Tuning a nanobody against a sigma factor region 4 domain

The target was a bacterial protein containing an RNA polymerase sigma factor 70 region 4 type 2 domain. The site was a mostly helical face, with hydrophobic side chains flanked by charged ones. All structures and outcomes here came from a computer model's view of the interface, not from experiments.

Target sequence: MSAVIASEAARARMMMEQLPEKQRLAIAFRIDEGMSFREVGEMIGSSESAARVNYFHGIRRLRDLME

Starting nanobody: DVQLVESGGGLVQAGGSLRLSCAASGFTVSDAAMYWGRQAPGKGREWVSGILAIGGHKAYASSVKGRFTISRDNAKNTLYLQMNNLKPEDTALYYCVKYLDFYDPPSESSSGFFYWGQGTQVTVSS

The two are predicted to dock like this:
């Protein structure tokens, strides 16, 4: 069993928690559920274009945190 | 431990109604983003309706707007999906889902960023 793998999973969840909620949820719904940006917008209470922006800003921020 | 237990599925004629329940334990339903998903035989998973923790914003897939209503009862710690005017294409396994936050331990019921219930079957006959 790998304590390193468990630690890395906790780190990934911690980094997601540093994102604004709309960005965090946009990433989760897009990646895990394969939701269209229109559907992500419905879920987070935004337009399709705002959902797209939240997703890409969140992805960029997450990549920066994981470097 | 986080647990999500769905109930209320069954066989219903087209045009009928069902109310699904998702009894939650290990967390407070008003503190979490939650949603209902469904999976029809041989199809991928489909998001149906969700509710955010703060403010309680409710959202619906276009295919169910006006027919389905999501709600929660904080005293019973339960999420609901009221399904009206059911159609054969609504036939699926319906499951409730909770966003996994930092303090939630991973388990067999979690995948990615979400905890998953086991689901309840809804079958709509024509």
């Amino acid at each position: 069993m790998s304590a390193v793998i468990a630690s890395e999973a906790a780190r990934a969840r911690m980094m997601m928690e540093q994102l604004p909620e709309k960005q965090r949820l946009a990433i989760a719904f897009r990646i895990d559920e394969g939701m269209s940006f229109r559907e992500v917008g419905e879920m987070i209470g935004s337009s399709e274009s705002a959902a797209r922006v939240n997703y890409f800003h969140g992805i960029r921020r997450l990549r920066d945190l994981m470097e | 431990d986080v647990q999500l237990v769905e109930s209320g599925g069954g066989l219903v004629q087209a045009g009928g109604s069902l109310r699904l329940s998702c009894a939650a334990s290990g967390f407070t339903v008003s503190d979490a983003a939650m949603y209902w998903g469904r999976q029809a035989p041989g199809k991928g998973r489909e998001w149906v309706s969700g509710i955010l923790a703060i403010g309680g914003h409710k959202a619906y897939a276009s295919s169910v707007k006006g027919r389905f209503t999501i709600s929660r009862d904080n005293a019973k710690n339960t999420l609901y999906l009221q399904m009206n005017n059911l159609k054969p294409e609504d036939t699926a396994l319906y499951y409730c889902v909770k966003y996994l936050d930092f303090y939630d331990p991973p388990s067999e019921s979690s995948s990615g960023f979400f905890y998953w219930g086991q689901g309840t079957q809804v079958t709509v006959s024509s």

Numbering runs sequentially along each chain rather than following an antibody scheme. At the start, the binder's CDR3 lay across target Arg13, Glu17, Leu25 and Ala28, while CDR2 met target Glu42 through Gly45. Each mutant was made from the running best and compared with it. Mutations always refer to the binder.

1. Phe102→Tyr changed a CDR3 ring that rested on target Met14. With this mutation, binding was predicted to be comparable, and the starting design stayed. The nanobody docked differently, with Tyr102 only grazing target Ser47, so this said little about the hydroxyl at the original site.

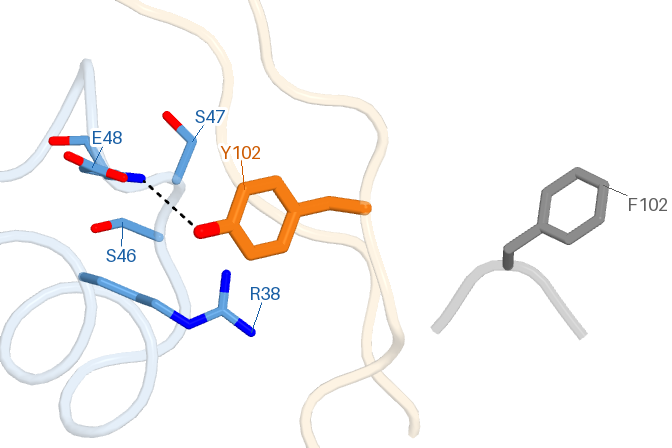
Phe102→Tyr near target Arg38, Ser47 and Glu48, with the old binder laid onto the new pose, the old side chain gray, the new one orange and target residues blue. Each close-up shows one of several predicted models, with close polar atoms joined by dashes; the discussion ignores those that don't recur across predictions.

2. Tyr35→Asp + Phe102→Val replaced two rings. Tyr35, in CDR1, had lain against target Phe29 and hydrogen-bonded to Glu33, while Phe102 touched target Met14. The pair rendered the modelled binder less sticky toward the target. No reliable pose emerged. An acid beside target Glu33 may have been repelled, though the smaller valine could also have mattered.

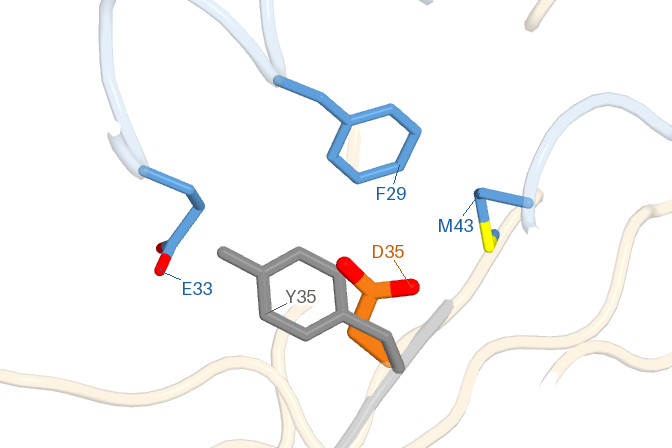
Tyr35→Asp overlaid on the earlier pose, with target Phe29, Glu33 and Met43.

3. Leu52→Ile + Pro106→Ser altered a CDR2 contact with target Ile44 and a CDR3 proline that brushed target Arg13. When these went in, predicted affinity fell. The model could not place the binder convincingly. Changed branching or a looser loop might have been responsible.

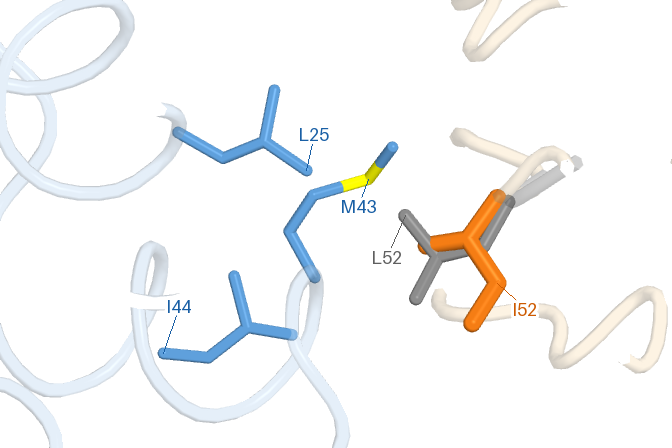
Leu52→Ile overlaid on the earlier pose, with target Leu25, Met43 and Ile44.

4. Leu52→His + Leu100→Glu swapped the leucines touching target Ile44 and, from CDR3, target Arg13. For this mutant, computed affinity declined. Its docking was uncertain. Glutamate might have paired with target Arg13, but target Glu17 was also nearby, and histidine may have suited the greasy contact at binder position 52 poorly.

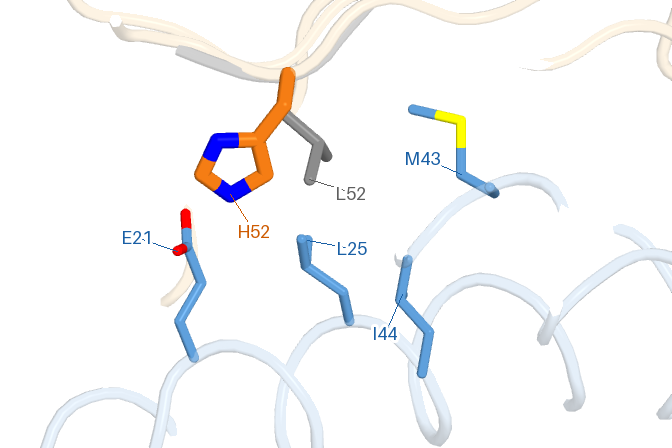
Leu52→His overlaid on the earlier pose, with target Glu21, Leu25, Met43 and Ile44.

5. Leu100→His + Asp101→Ser changed the leucine on target Arg13 and an aspartate that skimmed target Arg13 and Glu17. For this pair, predicted binding was much higher, and it became the running best. His100 made a backbone hydrogen bond to target Arg13, while binder Asp104 lost its own, and Ser101 hydrogen-bonded to target Glu17. In CDR2, the backbones of Ala53 and Ile54 gained bonds to target Glu21. Replacing an acid beside Glu17 with a small donor plausibly helped, though neither mutation was tested alone.

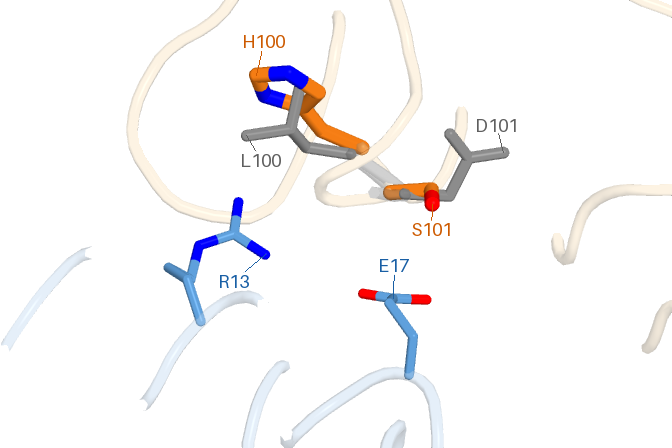
Leu100→His + Asp101→Ser with target Arg13 and Glu17.

6. Tyr99→His + Tyr103→Asn replaced two CDR3 tyrosines. Tyr99 had hydrogen-bonded to target Glu17 and pressed against Glu17, Arg24, Leu25 and Ala28, while Tyr103 leaned on the same glutamate. Following these mutations, the binder was expected to bind far more weakly. No dependable pose remained, perhaps because the smaller side chains could not cover that surface.

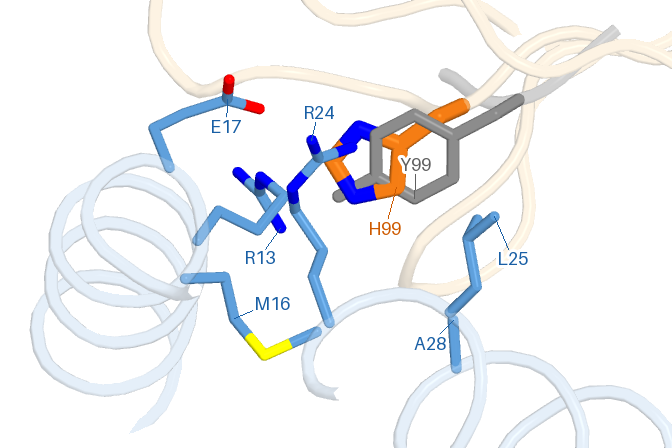
Tyr99→His with target Glu17, Arg24, Leu25 and Ala28.

7. Ser101→Pro replaced the serine bonded to target Glu17. With proline there, modelled binding was much poorer. The complex could not be placed with confidence. Proline has neither a hydroxyl nor a backbone NH to donate, and it probably also constrained the loop.

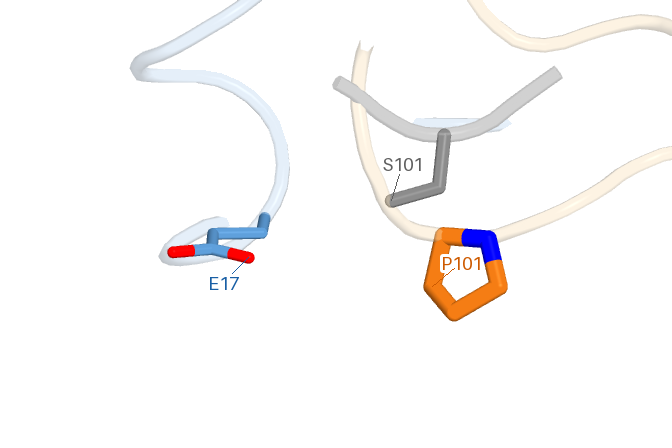
Ser101→Pro with target Glu17.

8. Tyr35→Leu + Tyr103→Asp changed one ring that touched target Phe29 and Met43 and bonded to Glu33, and another that sat on target Glu17. In the prediction, this left the binder less sticky. Leu35 kept both hydrophobic contacts but could not make the hydrogen bond. Asp103 had no stable partner, and binder Tyr99 stopped packing against target Glu17. The lost bond, an acid near Glu17, or both could explain it.

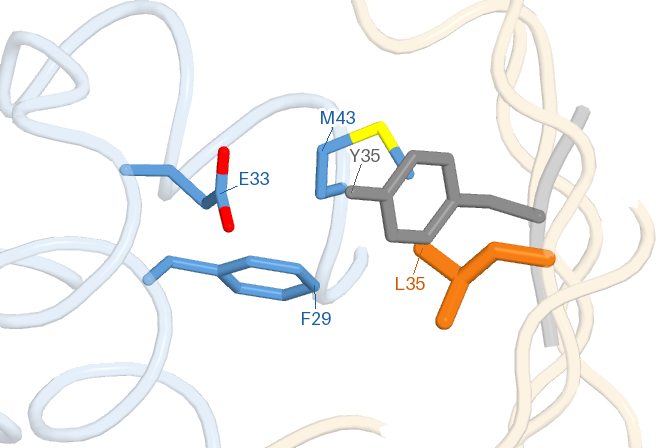
Tyr35→Leu with target Phe29, Glu33 and Met43.

9. Tyr99→Phe + His100→Arg altered the tyrosine bonded to target Glu17 and the histidine whose backbone held target Arg13. With both put in, computed affinity fell sharply. The model settled on no trustworthy arrangement. Phenylalanine lacked the bonding hydroxyl, and arginine brought a positive charge near target Arg13, so either was suspect.

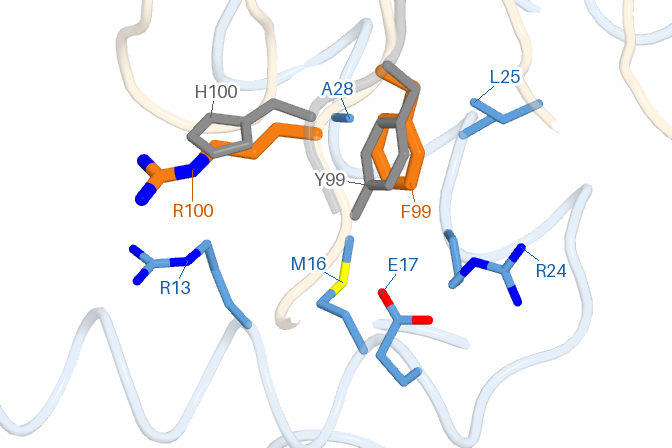
Tyr99→Phe + His100→Arg with target Arg13, Glu17, Arg24 and Leu25.

10. Ser101→Arg + Phe102→Asp replaced the serine on target Glu17 and a ring that now spanned target Arg13, Met14 and Glu17, with its backbone bonded to Glu17. For this mutant, predicted affinity declined steeply. No credible pose formed. Arginine may have been too bulky despite its complementary charge, and aspartate probably made a poor substitute for the ring.

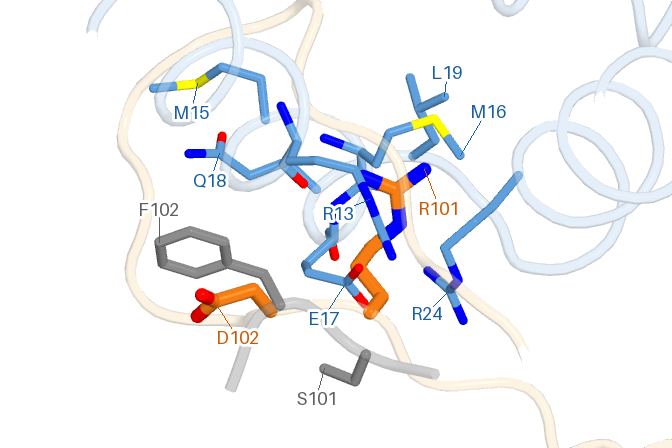
Ser101→Arg + Phe102→Asp overlaid on the earlier pose, with target Arg13, Met16, Glu17 and Arg24.

11. Leu52→Lys + Tyr99→Glu put charges in place of the leucine on target Ile44 and the tyrosine reaching from target Glu17 to Ala28. For these mutations, modelled binding was far lower. The binder's position was unresolved. Both sites had hydrophobic partners, and Glu99 would probably have faced the like charge of target Glu17.

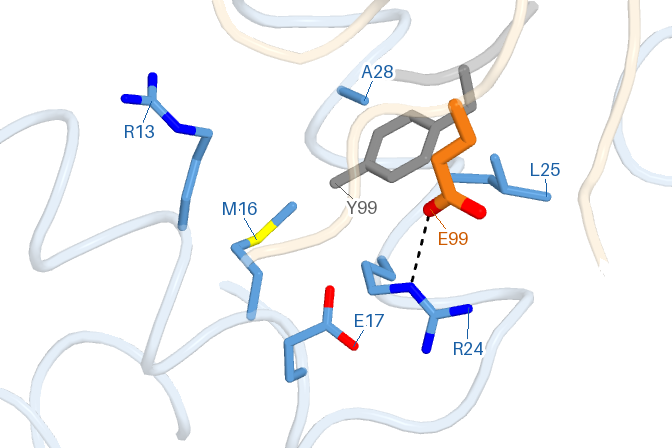
Tyr99→Glu with target Glu17, Arg24, Leu25 and Ala28.

12. Phe102→Gln changed only the ring lying across target Arg13, Met14 and Glu17. Following this swap, the binder was predicted to bind much more weakly. Gln102 still touched target Met14 and Glu17, but lost Arg13 and its backbone bond. The hydrogen bonds from binder His100 and Ser101 also vanished, and gains elsewhere, including a salt bridge from binder Arg45 to target Glu33, did not compensate. The ring seemed to brace this whole stretch of CDR3.

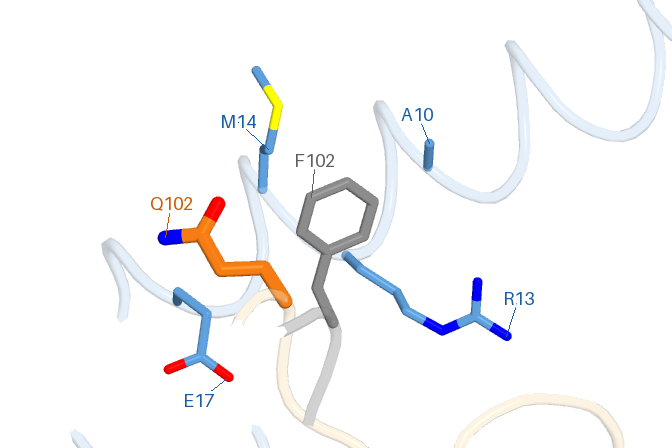
Phe102→Gln with target Ala10, Arg13, Met14 and Glu17.

13. Ala53→His + Tyr99→Lys changed the alanine whose backbone bonded to target Glu21 and the tyrosine on target Glu17, Arg24, Leu25 and Ala28. With both made, computed binding was far poorer. No convincing complex appeared. Lysine could in principle pair with Glu17 but lacked the ring's broad face, and histidine may have crowded CDR2.

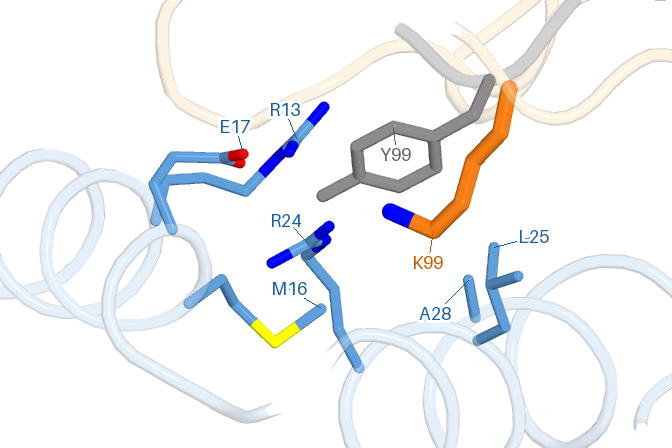
Tyr99→Lys overlaid on the earlier pose, with target Glu17, Arg24, Leu25 and Ala28.

14. His57→Thr + Ser101→Gly removed a CDR2 histidine that touched target Ile44 and Gly45 and bonded to the backbones of Glu42 and Gly45, along with the serine bonded to target Glu17. The pair made the modelled binder much less sticky. Its placement was unreliable. Both mutations put hydrogen bonds at risk, and this mutant alone could not separate them.

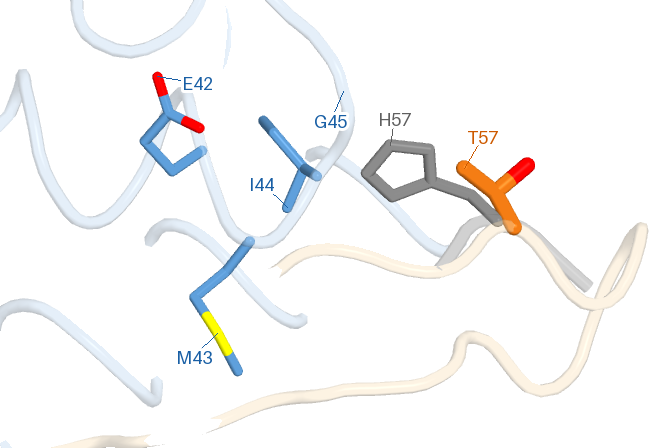
His57→Thr overlaid on the earlier pose, with target Glu42, Ile44 and Gly45.

15. Leu52→Asp + Phe114→Ile changed the leucine on target Ile44 and a CDR3 ring set against target Ala28, Phe29, Asp32 and Glu33. When these were introduced, predicted affinity dropped heavily. The model offered no firm pose. A charge at a hydrophobic contact and the loss of a broad ring were both plausible causes.

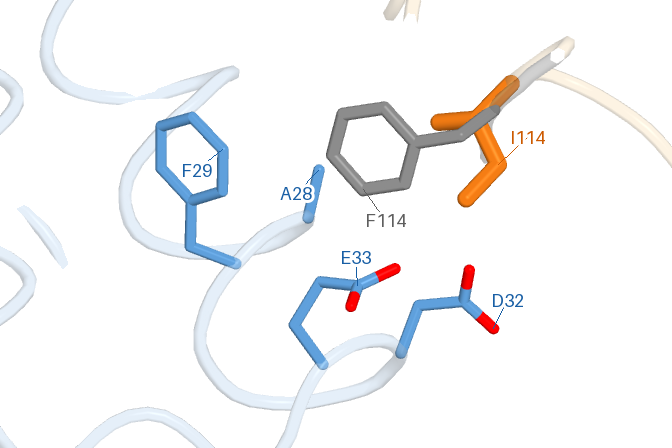
Phe114→Ile overlaid on the earlier pose, with target Ala28, Phe29, Asp32 and Glu33.

16. His57→Thr, by itself, replaced the histidine bonded to the target backbone at Glu42 and Gly45. For this mutant, computed affinity improved greatly, making it the running best. Thr57 only skimmed target Lys22, Ile44 and Gly45, and binder Leu52 left Ile44. Binder Tyr35 traded its bond to target Glu33 for one to the Met43 backbone, while framework Trp47 bonded to Glu33 and settled on target Phe29. The smaller residue probably let this face seat differently. The result also pointed to Ser101→Gly as the problem in mutant 14.

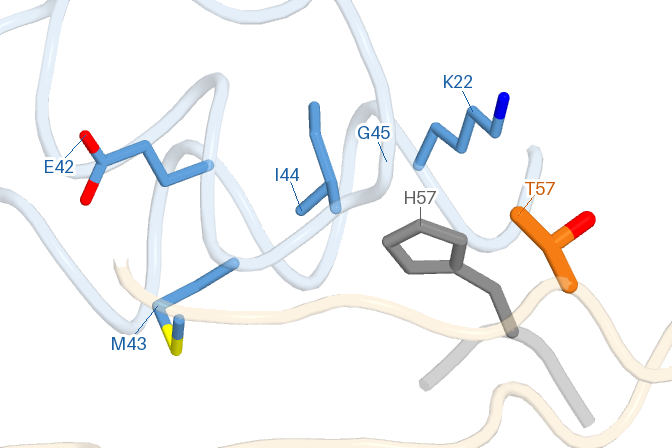
His57→Thr with target Lys22, Glu42, Ile44 and Gly45.

17. Ile54→Asp + Phe102→Tyr changed a CDR2 residue that touched target Glu21 and bonded to it through its backbone, plus the ring on target Arg13, Met14 and Glu17. For this pair, predicted binding was higher, and both mutations were kept. The new residues preserved those contacts, and binder Phe114 gained one with target Leu25. Asp54 sat close to the like charge of Glu21, so the contacts did not readily explain the gain, and neither mutation could take the credit.

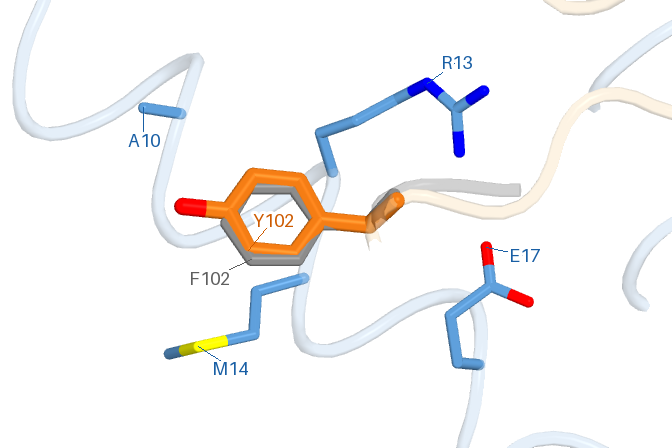
Phe102→Tyr with target Ala10, Arg13, Met14 and Glu17.

The overall best carried Ile54→Asp + His57→Thr + Leu100→His + Asp101→Ser + Phe102→Tyr. It was predicted to bind far better than the start, with a confidently modelled interface.

Final nanobody: DVQLVESGGGLVQAGGSLRLSCAASGFTVSDAAMYWGRQAPGKGREWVSGILADGGTKAYASSVKGRFTISRDNAKNTLYLQMNNLKPEDTALYYCVKYHSYYDPPSESSSGFFYWGQGTQVTVSS

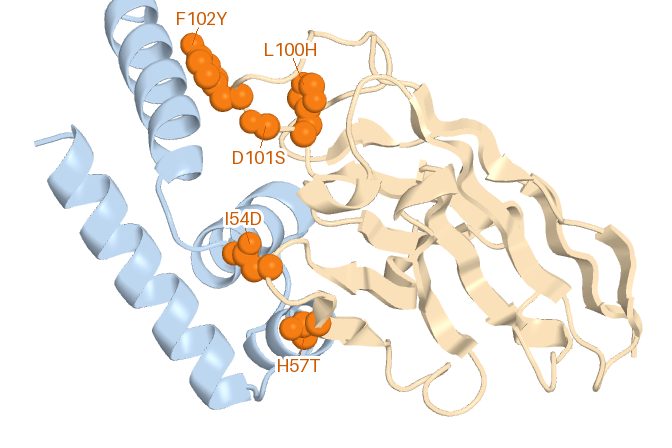
The whole final complex, with the target pale blue, the binder pale orange and side chains that differ from the start as orange spheres.

The predictions favored a CDR3 built around target Arg13 and Glu17, with tyrosine at binder position 99, a small hydrogen-bond donor at 101 and an aromatic ring at 102. Binder His100 and Tyr103 completed that patch. The target's hydrophobic Leu25, Ala28, Phe29 and Met43 were covered by binder Tyr35, Trp47, Leu52, Phe113 and Phe114, while the CDR2 backbone held target Glu21. At binder position 57, threonine was preferred to histidine despite making fewer bonds.

The clearest things to avoid were proline or glycine at binder position 101 and glutamine in place of the ring at 102. Every replacement of binder Tyr35, Leu52, Tyr99, Tyr103 or Phe114 also fared worse in the predictions, but always alongside another mutation, so the case for keeping each was less certain.